Substitutions in an antibody Fv modelled against a PTS EIIA type-4 domain

Target, a PTS EIIA type-4 domain-containing protein from the Terrabacteria group (possibly one domain of it): MSQVLIATHSTLAEGFASAIRFFKADADNVHFLNGYVATTEFERELREALEALPAGGPVVVCTDIPGGSVNQVAMRLAGEYGFLLVSGINMPLLLELAFEDDPTYETLAQTVASARAQLMLPLADIPAPEEPSAEEEGDEDEEEL

Starting Fv: VH: QVQLQESGPGLVAPSQSLSITCTVSGFSLSSHHMNWVRQPPGKGLEWLGMIDTKGNPSYNSALKSRLSISKDNSKSQVFLKMNSLHTDDTARYYCARNKINYLAYWGQGTTLTVSS VL: DIVLTQSPASLSASVGETVTITCRASGNVSDVLAWYQQKQGKSPQLLVYYAFFLADGVPSRFSGSGSGTQYSLKINSLQPDDFGSYYCQHAYGNILTFGGGTKLEIK

In silico complex, binder last:
Amino acid sequence: MSQVLIATHSTLAEGFASAIRFFKADADNVHFLNGYVATTEFERELREALEALPAGGPVVVCTDIPGGSVNQVAMRLAGEYGFLLVSGINMPLLLELAFEDDPTYETLAQTVASARAQLMLPLADIPAPEEPSAEEEGDEDEEEL
Amino acid sequence: QVQLQESGPGLVAPSQSLSITCTVSGFSLSSHHMNWVRQPPGKGLEWLGMIDTKGNPSYNSALKSRLSISKDNSKSQVFLKMNSLHTDDTARYYCARNKINYLAYWGQGTTLTVSS
Amino acid sequence: DIVLTQSPASLSASVGETVTITCRASGNVSDVLAWYQQKQGKSPQLLVYYAFFLADGVPSRFSGSGSGTQYSLKINSLQPDDFGSYYCQHAYGNILTFGGGTKLEIK
Repeated sequence: MSQVLIATHSTLAEGFASAIRFFKADADNVHFLNGYVATTEFERELREALEALPAGGPVVVCTDIPGGSVNQVAMRLAGEYGFLLVSGINMPLLLELAFEDDPTYETLAQTVASARAQLMLPLADIPAPEEPSAEEEGDEDEEEL
Repeated sequence: QVQLQESGPGLVAPSQSLSITCTVSGFSLSSHHMNWVRQPPGKGLEWLGMIDTKGNPSYNSALKSRLSISKDNSKSQVFLKMNSLHTDDTARYYCARNKINYLAYWGQGTTLTVSS
Repeated sequence: DIVLTQSPASLSASVGETVTITCRASGNVSDVLAWYQQKQGKSPQLLVYYAFFLADGVPSRFSGSGSGTQYSLKINSLQPDDFGSYYCQHAYGNILTFGGGTKLEIK
């Protein structure tokens, strides 16, 4: 079983973990770290969270903002600890990771690609209202709304 | 600086019990899992068990009925107890600290001889 | 319950040779695999972790490789200090498992 550690600025990590447990009640493999809430010592808190994870299985750390301070610390620690790292997270990504027992760089690349596609505009396929001029046919979608 | 040191009785008679202590420094036992590993003379490594940061032990299933692992965070000590000793329990006993899934720090070990 | 089978059980080689030691798992270990070196009379030392990463201070002539159920440790240009025993290790569910070991002796 893999271990998923969500680490964010503020309590966003706890919110994600709560939402995941709404869909997977026994998500014992999902952990969170609310950065810069209890202390300003984020690197120490991340080390402690990593060392407290149940031993066994791959470890995936998920951070909020690519290039942000949480992500920068996680990138340094990934080199030291050898865990998998993802940033710019959303609910589709985290749900898929919570159910994945055997993440690798290859499977994670696929998961990230799928999750990125789910950041989308649900109404993008609705055609614009027809204008009085006659350019109507040039931009019609096949999909029905 | 991470240091681990085992201490034990050295020689014990069969059917008696073993008690070995691992004293640690340079880190808190509340922040890291700890393991016991043994090695019989001329043989390979055998994992005995782990105690997690919360004090919950996990054991090698083949030895579980005879093993007890505990710790005292305030004394920086981890304890291994083993009951009903056999001569086959003669080995060097190590404590080791996790780095997530791997044992990055090892004590020097202490030798236990079970002899009648 | 993953079982690790190392091969060969023992191996003789000369200084300057290149050797490869294998570790076969009874099931997919998802690269959660380490290698340890143990010199005669010494404690084991972590050599490789997460299948591919060298522990601090380990020379680049050591390398780990593999995937799924089959992993290898390669030692290029053997040095006198490399002779000893090598163990692979996996972890799952707070249980650790070692391979049976490979003894590397000087020819």

The site centred on the target's helix ending at A52, the loop from L53 to P58, and a second helix end around E80 and Y81, with D102 at the edge. Binder residues below carry VH or VL, numbered sequentially along each chain; bare residue names belong to the target. Every structure and binding outcome here was computed, not measured. Each mutant was compared with the parent, meaning the best design up to that point.

VH T53D was predicted to make the Fv bind far worse. The CDR-H2 threonine had rested against A52, and the mutant could not be placed reliably on the target. A carboxylate probably suited neither that small nonpolar patch nor the acidic E51 next door.

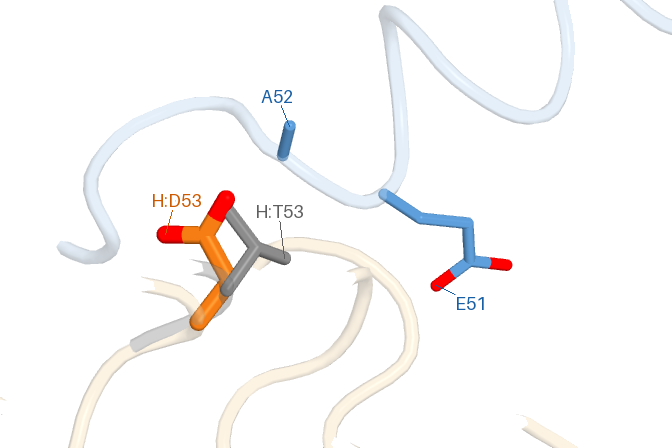
VH T53D near E51 and A52, with the old side chain gray, the new one orange and target residues blue. Dashes in these pictures mark polar contacts in a single prediction; the discussion ignores those that don't recur across predictions.

VL S30N + VL Y50I strongly disfavored binding in the model. The CDR-L1 serine had hydrogen-bonded to D102 and touched P58, while the CDR-L2 tyrosine lay against G82. Glycine leaves backbone exposed, which a flat ring may cover better than a branched chain. With no dependable pose, however, neither substitution could be singled out.

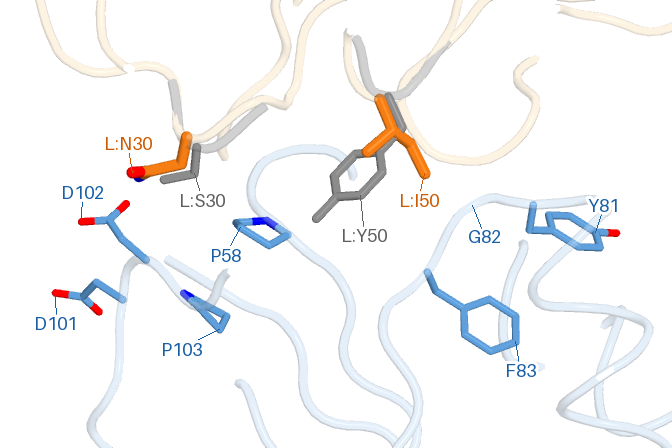
VL S30N + VL Y50I laid onto the parent's pose, near P58, G82 and D102.

With VL G93N + VL N94Q, the predicted association improved. The CDR-L3 glycine had only grazed A55 and G56, whereas asparagine hydrogen-bonded to the backbone of M1 and made a main-chain bond with G56. The glutamine kept the main-chain bond to A55 but gave up the other A55 bond and the P54 contact. VL A91 also lost its bond to G57. The new anchoring may have outweighed these losses, and both substitutions were carried forward.

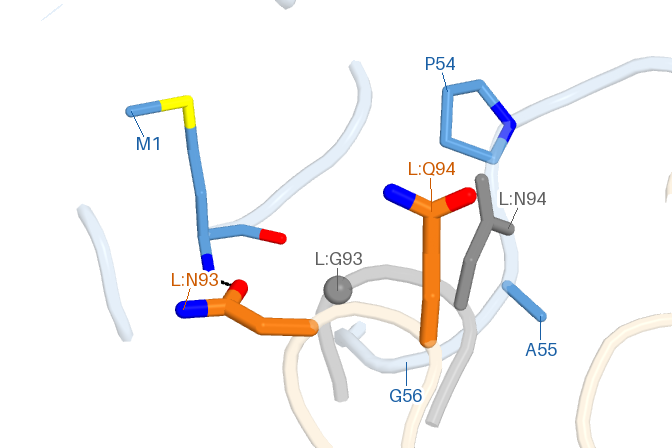
VL G93N + VL N94Q beside M1, P54, A55 and G56.

VH I100Y + VL Y92G was expected to weaken binding greatly, and yielded no trustworthy pose. The CDR-H3 isoleucine had sat against L50 and Y81, where a larger, hydroxyl-tipped ring may not have fitted. VL Y92 had hardly touched M1 and G56, but glycine there could have loosened CDR-L3.

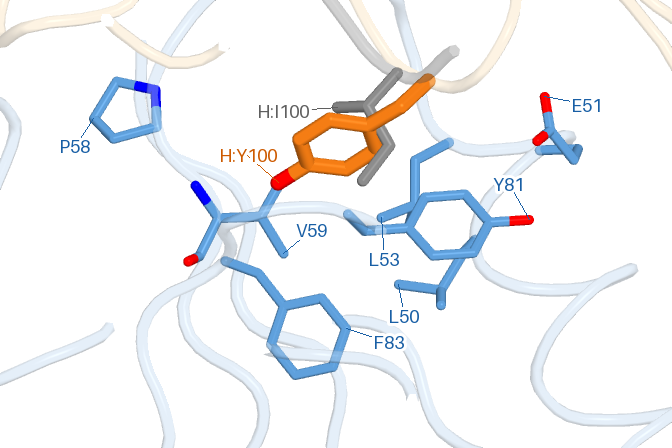
VH I100Y among L50, V59, Y81 and F83.

VL S30D + VL D31M disfavored predicted binding. The serine's hydrogen bond to D102 gave way to two negative charges close together, the likeliest cause. VL D31 had only brushed T104, and methionine found no lasting contact to compensate.

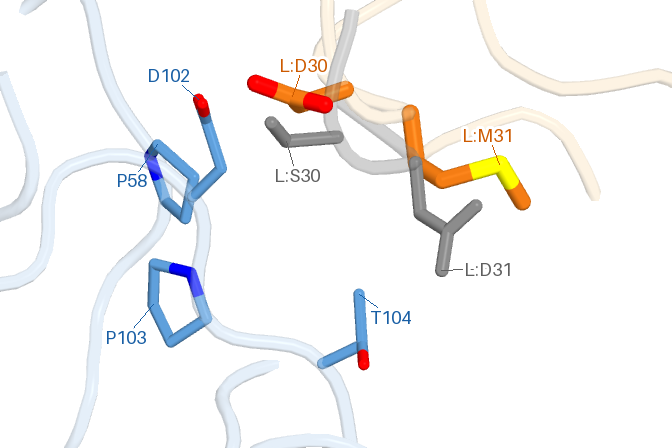
VL S30D + VL D31M near D102 and T104.

With VH N101V + VL Y49I, the modelled association deteriorated sharply and the pose became uncertain. The CDR-H3 asparagine had hydrogen-bonded to the backbone of G56 and G57. The framework tyrosine had done likewise with G79 and E80, while lying along E80, Y81 and G82. Neither new side chain can form hydrogen bonds, so either loss could have mattered.

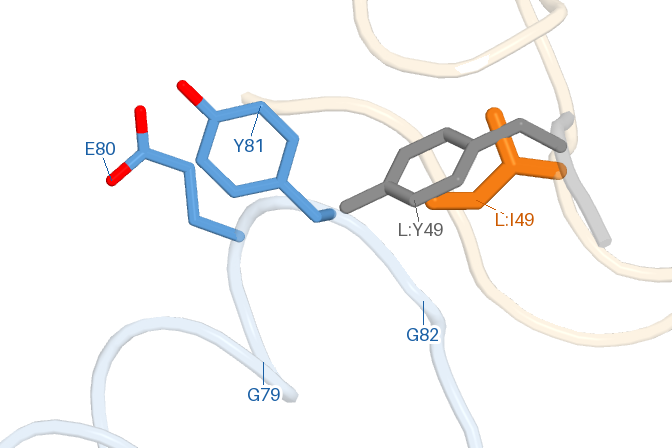
VL Y49I laid onto the parent's pose, beside G79, E80, Y81 and G82.

VL Y49D + VL Q94N made the Fv a worse binder in the prediction. Aspartate scarcely reached the surface the tyrosine had covered, and brought negative charge toward E80. Going back to VL N94 restored the extra bond to A55, although VL N93 lost its bond to G56. Lost coverage at VL 49 was a plausible cause, but was not isolated.

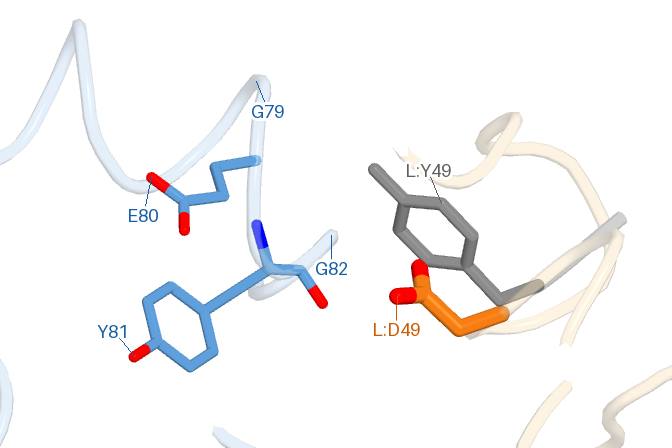
VL Y49D beside G79, E80, Y81 and G82.

VH H33Y + VL F53R heavily disfavored computed binding, leaving no convincing pose. The CDR-H1 histidine had touched A52 and hydrogen-bonded to the backbone of E51 and L53, a geometry the longer tyrosine would struggle to copy. Arginine also replaced a CDR-L2 ring that had lain on G82, so the cause remained open.

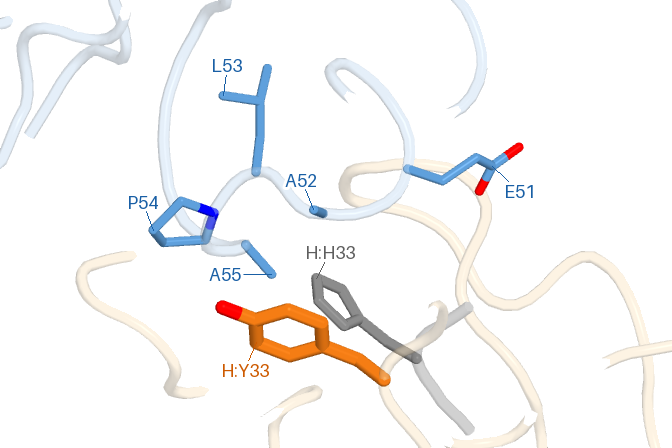
VH H33Y beside E51, A52 and L53.

With VH I100L, the association was predicted to improve. Leucine kept the contacts with L50 and Y81 and added V59 and F83, although VL F53 came off G82. The two side chains are isomers, so the gain probably came from shape: branching one carbon farther out let leucine reach more of this hydrophobic pocket. This mutant became the parent.

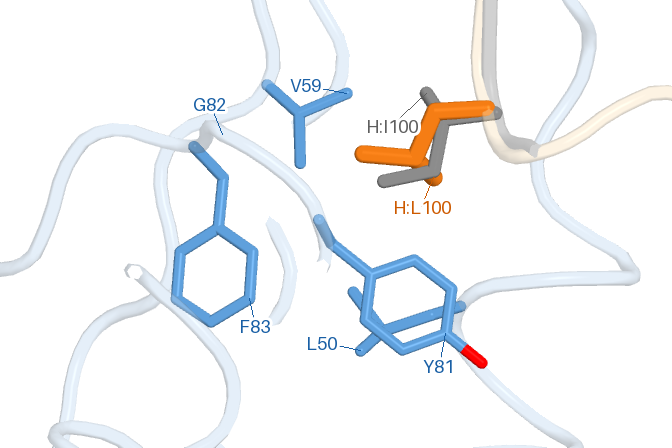
VH I100L among L50, V59, Y81 and F83.

VH S31L + VH N98L was predicted to make the Fv bind better. The CDR-H1 serine had merely skimmed E51, while leucine packed against E48, presumably on the nonpolar stem of the glutamate. VH 98 in CDR-H3 stayed marginal to E51 and A55 before and after, so any contribution from it was not apparent in the contacts. Both were kept.

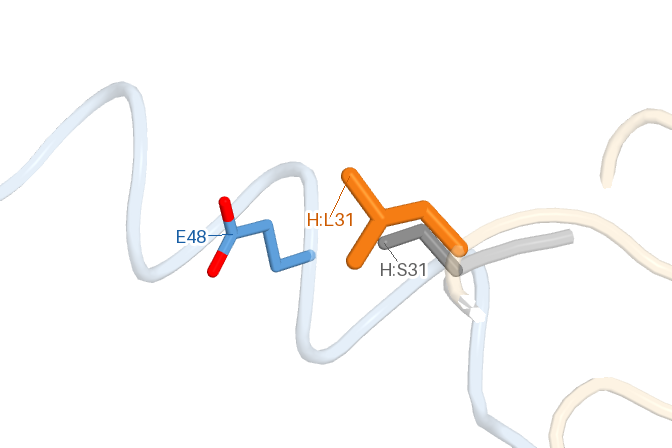
VH S31L beside E48.

VH H32R strongly disfavored binding in the model. The CDR-H1 histidine had both packed on E51 and hydrogen-bonded to it. Arginine kept the packing but lost the bond, and formed no salt bridge despite its opposite charge. Placement of the polar group apparently mattered more than charge.

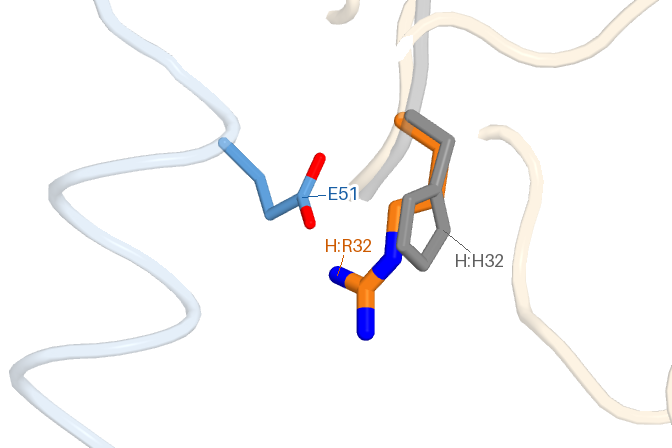
VH H32R beside E51.

With VH L31M, the computed association deteriorated. Methionine packed on E48 just as leucine had, so the contacts did not explain the difference. Its greater flexibility may have cost something.

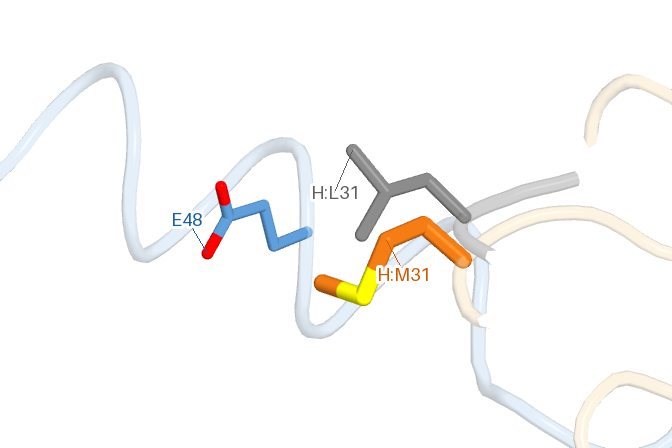
VH L31M beside E48.

VH K99H + VL A91S was expected to make binding much worse, and no reliable pose emerged. The CDR-H3 lysine had formed a salt bridge with E80 and packed along E80 and Y81. Histidine, shorter and mostly neutral, would be unlikely to keep that bridge. VL A91 had made only glancing contact with G56 and G57, though the serine could not be ruled out.

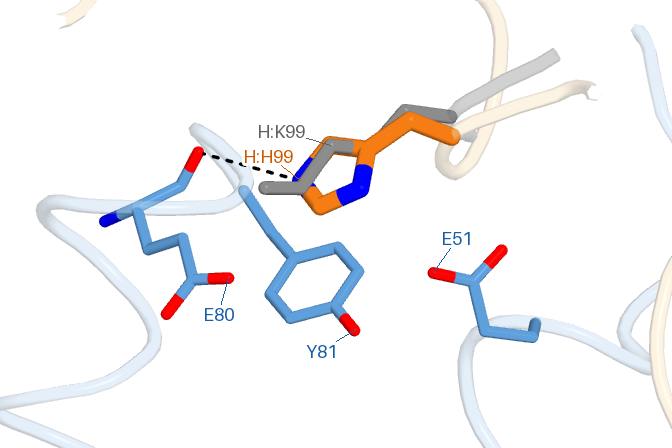
VH K99H near E51, E80 and Y81.

VL Y50W disfavored predicted binding by a wide margin. Tryptophan kept the tyrosine's contacts with G82 and L84 and added F83 and Y105. Meanwhile VH L100 lost F83 and VL F53 lost G79. The larger ring seemed to gain its contacts by disturbing the fit of its neighbours.

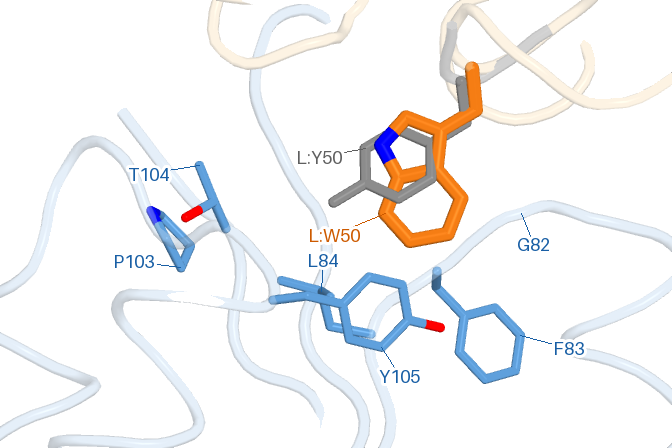
VL Y50W near G82, F83, L84 and Y105.

With VH K99R, the modelled association weakened. Arginine still touched Y81 but lost both the salt bridge and the packing with E80. Since the charge was unchanged, lysine's reach and compact tip were probably what suited this spot.

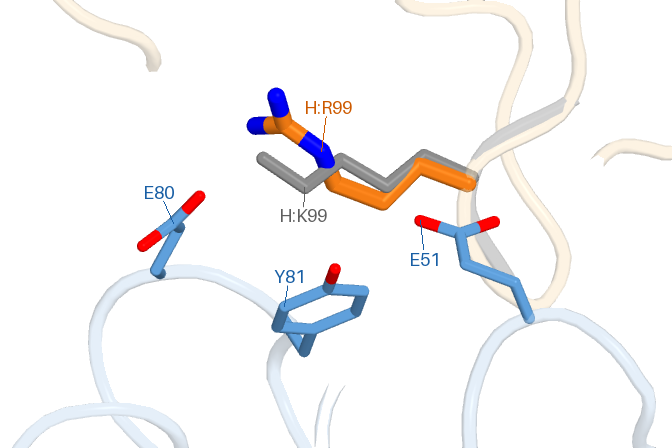
VH K99R near E51, E80 and Y81.

VH L31Y + VL Y49L left predicted binding about the same. The new tyrosine only grazed E48 and E51, and the leucine retained Y81 without the backbone bonds to G79 and E80. Elsewhere, VL F53 regained G82, VH H33 lost A52, and VH K99 came near the like-charged R47. The contacts did not explain the tie, but it suggested that the VL Y49 hydrogen bonds were dispensable in this combination. The parent was retained.

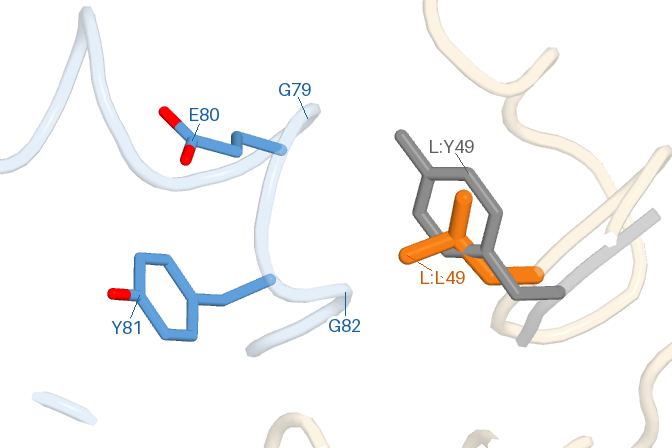
VL Y49L beside G79, E80, Y81 and G82.

The best design overall carried VH S31L + VH N98L + VH I100L + VL G93N + VL N94Q. It was predicted to bind far better than the starting Fv, with a confidently modelled interface.

Final Fv: VH: QVQLQESGPGLVAPSQSLSITCTVSGFSLSLHHMNWVRQPPGKGLEWLGMIDTKGNPSYNSALKSRLSISKDNSKSQVFLKMNSLHTDDTARYYCARLKLNYLAYWGQGTTLTVSS VL: DIVLTQSPASLSASVGETVTITCRASGNVSDVLAWYQQKQGKSPQLLVYYAFFLADGVPSRFSGSGSGTQYSLKINSLQPDDFGSYYCQHAYNQILTFGGGTKLEIK

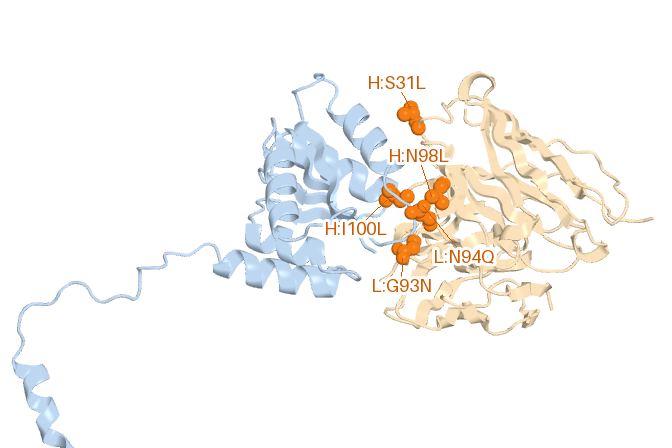
The whole final complex, with the target pale blue, the binder pale orange and the changed side chains as orange spheres.

The predictions favored a hydrophobic anchor surrounded by precisely placed polar groups. The clearest single-substitution evidence supported leucine at VH 100 in the pocket of L50, V59, Y81 and F83, lysine at VH 99 against E80, histidine at VH 32 against E51, leucine over methionine at VH 31, and tyrosine over tryptophan at VL 50.

Less certainly, since they changed only in pairs, the models favored side chains that hydrogen-bond to exposed target backbone: VH H33 at E51 and L53, VH N101 at G56 and G57, and VL N93 at M1, alongside VL Q94. They also favored serine at VL 30 facing D102, and tyrosine or perhaps leucine at VL 49 covering Y81.

The changes to avoid were aspartate near the target's acidic residues (VH 53, VL 30, VL 49), arginine in place of an already well-positioned partner for a glutamate, and bulkier rings at VL 50 and probably VH 33 and VH 100.